Student: Which surface does this antibody Fv cover on its target, a bacterial GTPase Der C-terminal KH-domain-like domain-containing protein?

Target: MDTSPLNDLVERSVRKNPMARFQNRSMSISYATQTGIKPPTFIFFVPHAKGVHFSYERYLMNAIRSEFGFDKVPIKLIFRKKR

Starting design: VH: QVQLKESGPGLVQPSQTLSLTCTVSGFSDTDDYVNWVRQATGRGLEWMGGVADNGRTDYNSALKSRLTITRDTSKSQVFLKMHSLQSEDTATYYCARNRPLPDSPYSVMDAWGQGTTVTVSS VL: DIQMTQSPASLSASLGETVTIECRASEDIYNALAWYQQKPGKSPQLLIYNAKTLETGVPSRFSGSGSGTQYSLKINSLQSEDVASYFCQHYFGLPYTFGGGTKLELK

Modelled complex:
Amino acid sequence: MDTSPLNDLVERSVRKNPMARFQNRSMSISYATQTGIKPPTFIFFVPHAKGVHFSYERYLMNAIRSEFGFDKVPIKLIFRKKR
Amino acid sequence: QVQLKESGPGLVQPSQTLSLTCTVSGFSDTDDYVNWVRQATGRGLEWMGGVADNGRTDYNSALKSRLTITRDTSKSQVFLKMHSLQSEDTATYYCARNRPLPDSPYSVMDAWGQGTTVTVSS
Amino acid sequence: DIQMTQSPASLSASLGETVTIECRASEDIYNALAWYQQKPGKSPQLLIYNAKTLETGVPSRFSGSGSGTQYSLKINSLQSEDVASYFCQHYFGLPYTFGGGTKLELK
Repeated sequence: MDTSPLNDLVERSVRKNPMARFQNRSMSISYATQTGIKPPTFIFFVPHAKGVHFSYERYLMNAIRSEFGFDKVPIKLIFRKKR
Repeated sequence: QVQLKESGPGLVQPSQTLSLTCTVSGFSDTDDYVNWVRQATGRGLEWMGGVADNGRTDYNSALKSRLTITRDTSKSQVFLKMHSLQSEDTATYYCARNRPLPDSPYSVMDAWGQGTTVTVSS
Repeated sequence: DIQMTQSPASLSASLGETVTIECRASEDIYNALAWYQQKPGKSPQLLIYNAKTLETGVPSRFSGSGSGTQYSLKINSLQSEDVASYFCQHYFGLPYTFGGGTKLELK
């Protein structure tokens, strides 16, 4: 899918429910993109990959499913440190 | 309906290892995170850590060096082991499950066990 | 870590009165706040989540309010079964932390 709708969703999702700090440092998602389709796979660039709790990953997964119609299909989320 | 029950020794000696079991039932397949929370007289409630259905753990950093939380999904049990017990570890220990909140990254402890009291004394 | 400061530590009130318990977070928790009731000798029970949403089965005389760093629990028309300790808790990230508790007694 196009990157713009995904990044718009991520921006709204993070604004609605901000990310908690990790080791007293701010967390944000600078960029997201789809890297695979079988299964749909999404990469999110963050300051600290270990700072993304599984519940926040679930939250983003549910948002992607709801917005883009991936209900009942496996999807994969990957969090990577921003270079 | 979700039910949790803690079991373990009531009295332990300093420097020994505490081992507790939480037996759970009635969980849905969609969110199966169990927390350990303790309550010492005069200190209120302290979250110790938790474990998800896939075995991923989170720990309170103040306790992480001596705390291990594990689970056996086939027996519907969650375990707590804490080494090097001291008198300040005297508390009632609870297990509690998370219920995910809709449209949010958050969960709340909506079901608690009855608690088990652990006294650390010589 | 986010510290939760709860006041008062104890409270004495008569049947039918309205009482208010305060909870302050050391930083914004974005309404990720729960209130628990713990009756003597029992485990905590969830009363309110998302700062203002009543858990199923909780009497409507309980209400929550607040935002940002300042939150309140109100009990209207106090009943004898409301004698308990009350705790606030944030769940905006880990570790979860609790307020120090408020022990509510009847006069």

Tutor: It covers two stretches of helix and loop, around target Asn17 to Arg21 and His53 to Tyr59. Numbering runs sequentially along each chain, antibody included. All structures and binding effects here are computed, not measured.

Student: Is the binder worse after heavy Pro100→Gly and Ser107→Val?

Tutor: Yes, it is predicted to bind worse. Both original CDR-H3 residues graze target Arg58. Glycine loses that contact, and valine only brushes target Ser55. Hydrogen bonds from heavy Asp58 to target His53 and heavy Asp103 to target Asn17 also disappear. Perhaps glycine loosens the loop, though either mutation could be responsible. The start remains the working design.

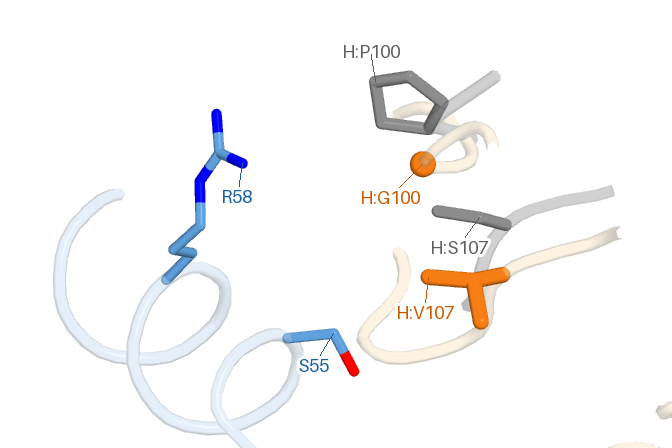
Heavy Pro100→Gly and Ser107→Val near target Ser55 and Arg58, with old side chains gray, new ones orange and target residues blue. Here and below, any dashes link polar atoms that lie close in one sampled model; some don't hold up in repeat predictions, and the text doesn't count them.

Student: Do heavy Ala52→Ile and light Lys52→Asp bring stronger binding?

Tutor: Yes, stronger binding is predicted, and this becomes the working design. In CDR-H2, alanine makes no lasting contact, whereas isoleucine reaches the ring of target Phe54. Light 52 stays off the target either way. Hydrophobic packing is the likely explanation, although the mutations are not separated.

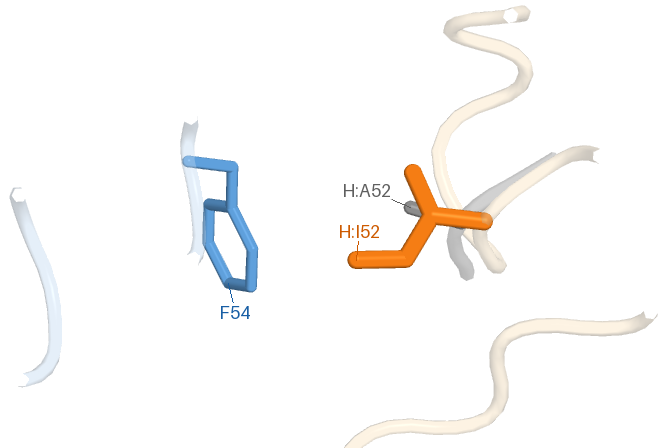
Heavy Ala52→Ile beside target Phe54.

Student: Do heavy Ser104→Asn and light Leu94→Val impair binding?

Tutor: Yes, predicted binding is severely impaired. Asparagine skims target Asn17 and Tyr59 as serine does. In CDR-L3, valine rests against target His53 more fully than leucine, but heavy Asp58 loses its hydrogen bond to that histidine. The packing may be a poor trade for the polar bond.

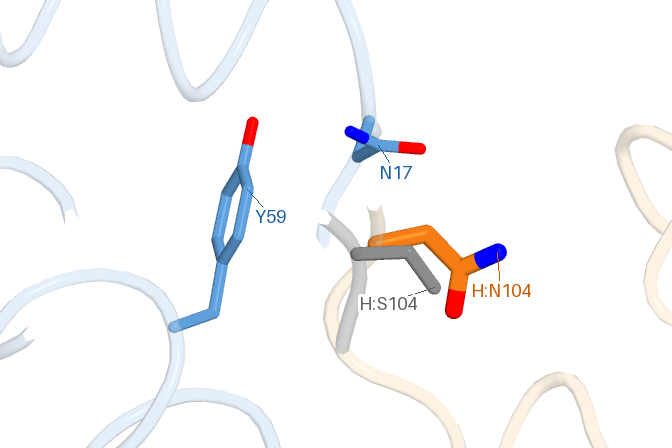
Heavy Ser104→Asn near target Asn17 and Tyr59.

Student: What is the impact of heavy Ser107→Asp?

Tutor: Computed binding strength is about the same, so the mutation is not kept. Serine has no stable contact here, while aspartate forms a salt bridge with target Arg58. The charges suit each other, and the contacts do not explain the lack of benefit.

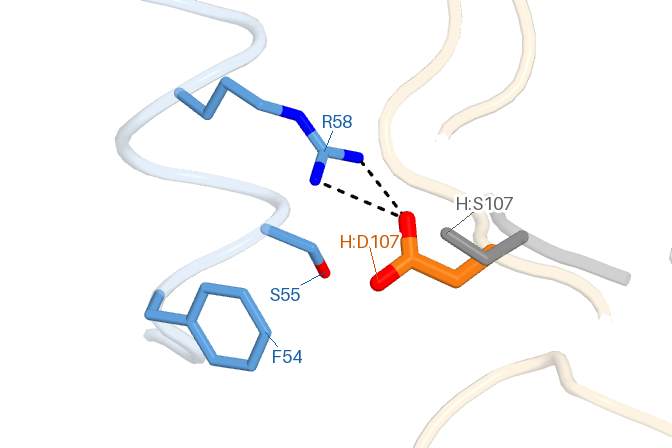
Heavy Ser107→Asp with target Phe54, Ser55 and Arg58.

Student: Is a variant with heavy Arg56→Ser and Pro105→Ala worse than the working design?

Tutor: Yes, it is predicted to bind far worse. Serine gives up arginine's glancing contact with target Phe54. Alanine retains proline's packing against target Asn17, Tyr56 and Tyr59 and its backbone hydrogen bond to target Ser55, and heavy Tyr106 even gains packing against target Asn17. These contacts hardly explain the drop; proline's ring may matter for holding CDR-H3 in shape.

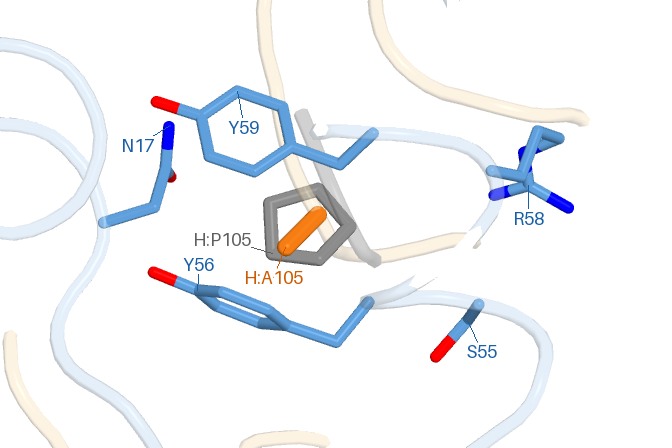
Heavy Pro105→Ala among target Asn17, Ser55, Tyr56 and Tyr59.

Student: Do heavy Ile52→Ala and Asp103→Gly strengthen binding?

Tutor: No, modelled binding weakens. Alanine no longer reaches target Phe54, and heavy Asp58 loses its bond to target His53. Glycine, like aspartate, only brushes target Lys16, Asn17 and Tyr59. This fits a useful role for isoleucine, though glycine's flexibility could contribute.

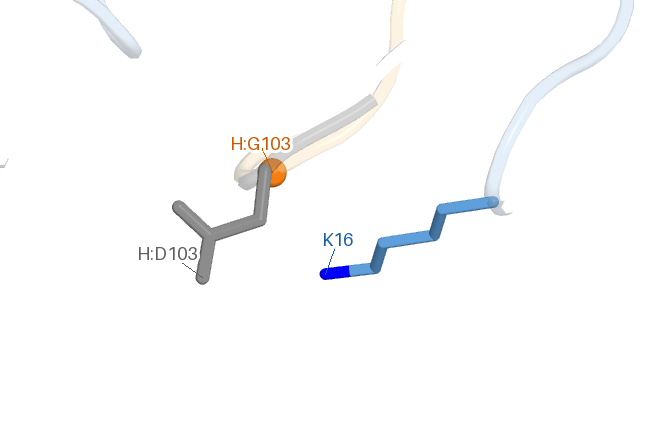
Heavy Asp103→Gly near target Lys16.

Student: Is binding impaired by heavy Asp58→Met and Pro105→Thr?

Tutor: Yes, drastically, in the prediction. This variant cannot be placed reliably on the target, so its contacts are unknown. Methionine cannot reproduce aspartate's hydrogen bond to target His53, and branched, polar threonine may fit poorly where proline meets target Tyr56 and Tyr59.

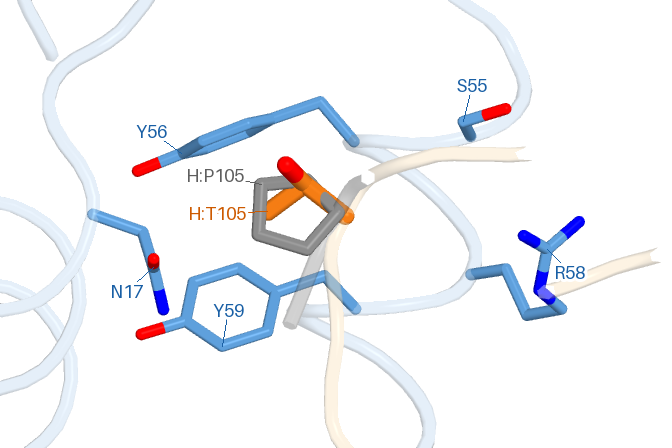
Heavy Pro105→Thr with target Asn17, Ser55, Tyr56 and Tyr59.

Student: Does stronger binding result from heavy Ser104→Thr and light Ala32→Val?

Tutor: Yes, predicted binding is stronger, and both join the working design. Threonine keeps serine's faint contact with target Asn17 and Tyr59, and light 32 has no lasting contact before or after. Heavy Tyr106, however, now lies against target Asn17, so the added bulk may act indirectly by settling the loops.

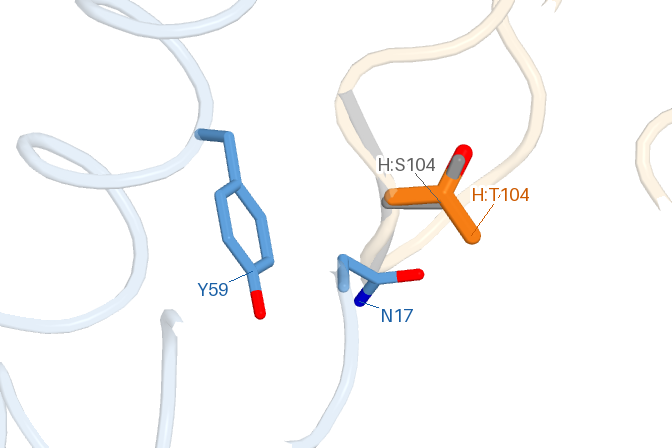
Heavy Ser104→Thr near target Asn17 and Tyr59.

Student: How do heavy Asp103→Phe, light Glu27→Asp and light Gly93→Ile affect binding strength?

Tutor: It is predicted to fall sharply, and no trustworthy bound arrangement emerges. Beforehand, light Glu27 forms a salt bridge with target Arg21, light Gly93 grazes target Ala20, and heavy Asp103 skims target Lys16, Asn17 and Tyr59. A shorter acid might miss the arginine, and two bulky replacements might crowd the interface.

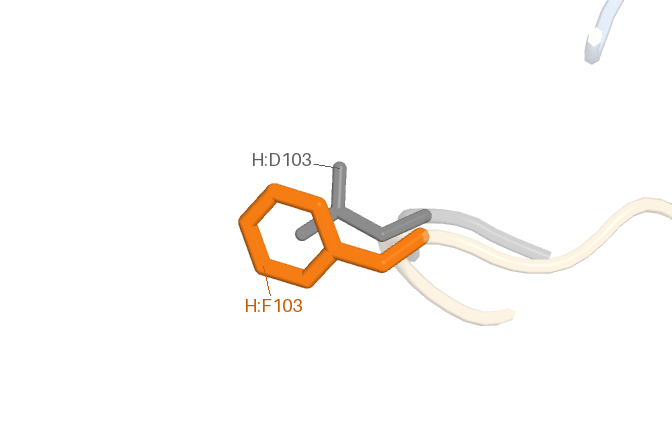
Heavy Asp103→Phe, with no target residue close enough to draw.

Student: Does heavy Ser107→Asp make the current working design a worse binder?

Tutor: No, it is predicted to bind better, and the mutation is kept. Aspartate again bridges to target Arg58 where serine has no partner, and now heavy Tyr106 also gains a hydrogen bond to the backbone of target Pro18. The same mutation is neutral without heavy Thr104 and light Val32, so its value appears to depend on its surroundings.

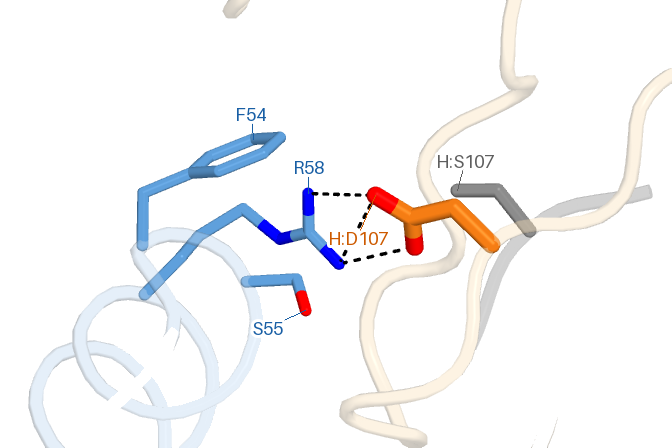
Heavy Ser107→Asp beside target Phe54, Ser55 and Arg58.

Student: Do heavy Pro100→Phe and Asp107→Glu give tighter binding?

Tutor: No, computed binding weakens. Phenylalanine leans on target Arg58, which proline only grazes, and glutamate preserves the salt bridge. Yet heavy Thr104 loses a backbone hydrogen bond to that arginine. Larger side chains may disturb the loop's fit around it.

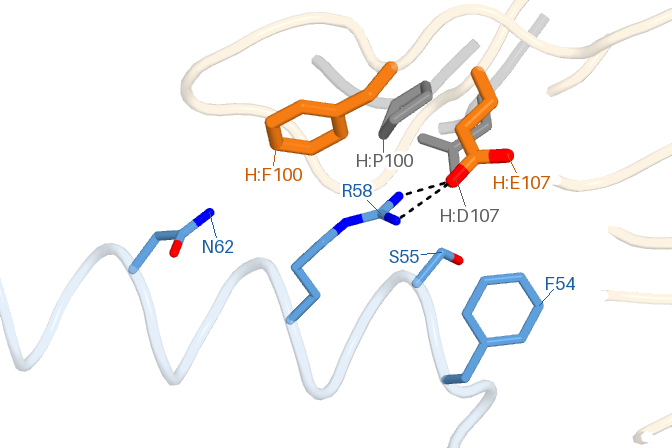
Heavy Pro100→Phe and Asp107→Glu with target Phe54, Ser55, Arg58 and Asn62.

Student: Does heavy Tyr106→Glu impair binding?

Tutor: Yes, the predicted loss is large. Tyrosine covers target Asn17 and hydrogen-bonds to the backbone of target Pro18, while glutamate scarcely reaches that proline. The bond from heavy Thr104 to target Arg58 goes too. Glutamate offers neither a ring nor a hydrogen-bond donor, which probably makes it a poor match.

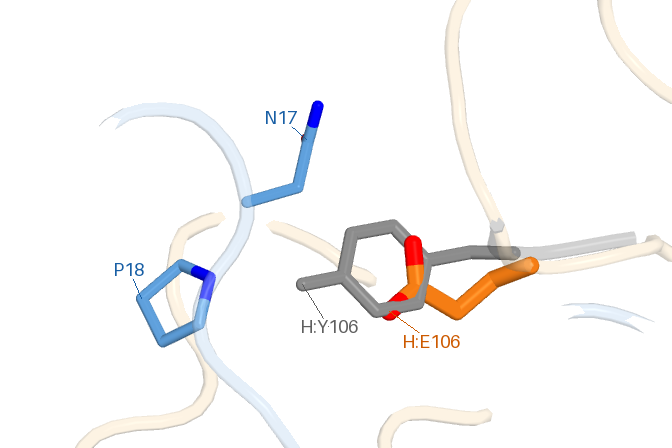
Heavy Tyr106→Glu beside target Asn17 and Pro18.

Student: What effect do heavy Asp32→Asn, Arg56→Lys and Thr104→Ser have?

Tutor: Predicted binding strength increases, and all three are carried forward. Heavy 32 has no steady contact in either form, lysine drops a hydrogen bond that arginine makes to the backbone of target Val52, and serine keeps threonine's backbone bond to target Arg58. The contacts leave this gain unexplained.

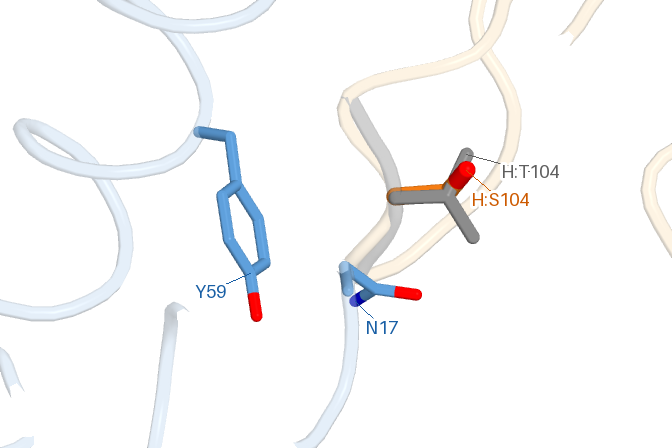
Heavy Thr104→Ser near target Asn17 and Tyr59.

Student: Is the binder worse with heavy Asp58→Thr, Asp103→Gly and Tyr106→Arg?

Tutor: Yes, it is expected to bind far worse. Threonine loses the hydrogen bond to target His53, and glycine the backbone bond to target Asn17. Arginine still bonds to the backbone of target Pro18 but lacks tyrosine's packing against target Asn17. Heavy Ser104 also loses its bond to target Arg58. These losses plausibly add up.

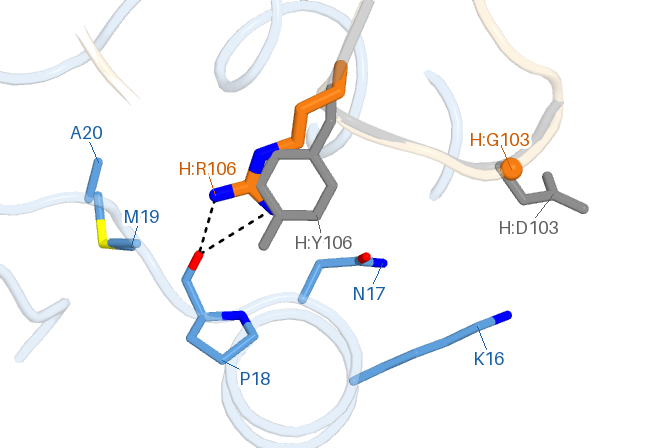
Heavy Asp103→Gly and Tyr106→Arg along target Lys16 to Ala20.

Student: Does heavy Asp31→Met bring stronger binding?

Tutor: No, predicted binding roughly matches the working design, which keeps aspartate. This CDR-H1 residue starts with a salt bridge to target Arg58 but by now only brushes it. Methionine packs against target Phe54 instead, perhaps an even exchange.

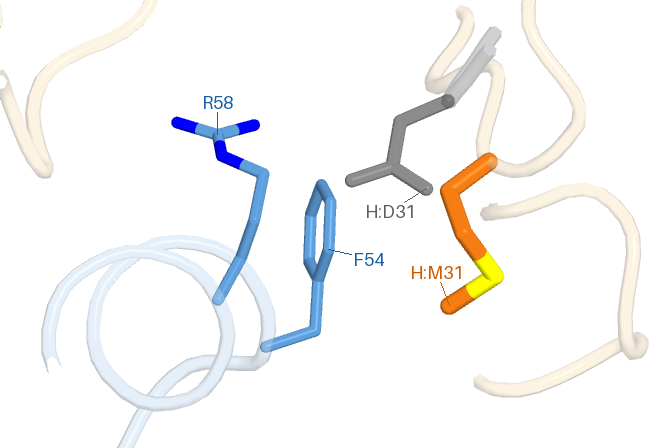
Heavy Asp31→Met near target Phe54 and Arg58.

Student: Does heavy Asp107→Tyr harm binding?

Tutor: Yes, modelled binding is impaired. Tyrosine rests on target Ser55 but forfeits the salt bridge to target Arg58. Heavy Ser104 loses its bond to that arginine, and light Glu27 its bridge to target Arg21. New packing, of heavy Lys56 against target Phe54 and heavy Asp58 against target His53, apparently cannot compensate.

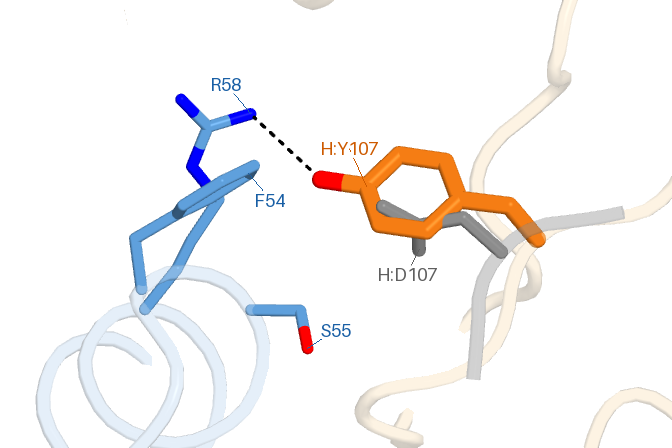
Heavy Asp107→Tyr with target Phe54, Ser55 and Arg58.

Student: Which design comes out best overall?

Tutor: The one carrying heavy Asp32→Asn, Ala52→Ile, Arg56→Lys and Ser107→Asp, with light Ala32→Val and Lys52→Asp. It is predicted to bind far better than the start, with a confidently modelled interface.

Final design: VH: QVQLKESGPGLVQPSQTLSLTCTVSGFSDTDNYVNWVRQATGRGLEWMGGVIDNGKTDYNSALKSRLTITRDTSKSQVFLKMHSLQSEDTATYYCARNRPLPDSPYDVMDAWGQGTTVTVSS VL: DIQMTQSPASLSASLGETVTIECRASEDIYNVLAWYQQKPGKSPQLLIYNADTLETGVPSRFSGSGSGTQYSLKINSLQSEDVASYFCQHYFGLPYTFGGGTKLELK

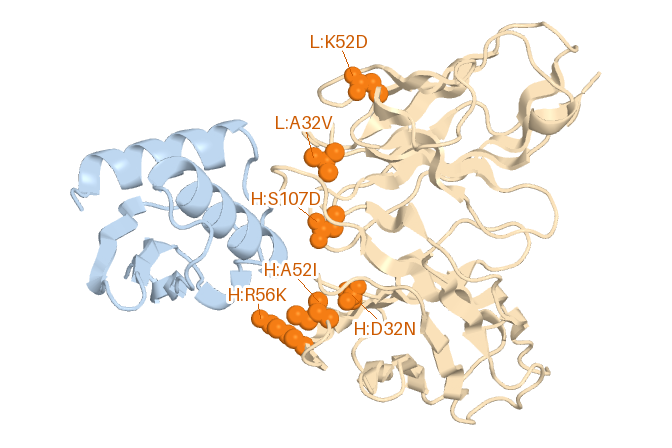
The final complex, target pale blue and binder pale orange, with side chains that differ from the start as orange spheres.

Student: What does this target want from a binder?

Tutor: The predictions favor hydrophobic cover for target Phe54 from heavy Tyr33 and Ile52, and a hydrogen-bond partner for target His53 in heavy Asp58. Around target Arg58, they favor a short acid at heavy 107, given suitable surroundings, alongside heavy Pro100 and a small serine or threonine at heavy 104.

Heavy Pro105 fits against target Tyr56 and Tyr59, heavy Asp103 bonds to target Asn17, and heavy Tyr106 supplies a ring and a donor for target Asn17 and Pro18. Aromatic light Tyr30 and Phe92 cover the loop around target Pro18, while acidic light Glu27 pairs with target Arg21.

The predictions most directly discourage glutamate at heavy 106 and tyrosine at heavy 107. Variants that replace either CDR-H3 proline, heavy Asp58 or heavy Asp103 also fare poorly, though each carries other mutations. Above all, they disfavor extra packing that comes at the cost of established polar bonds.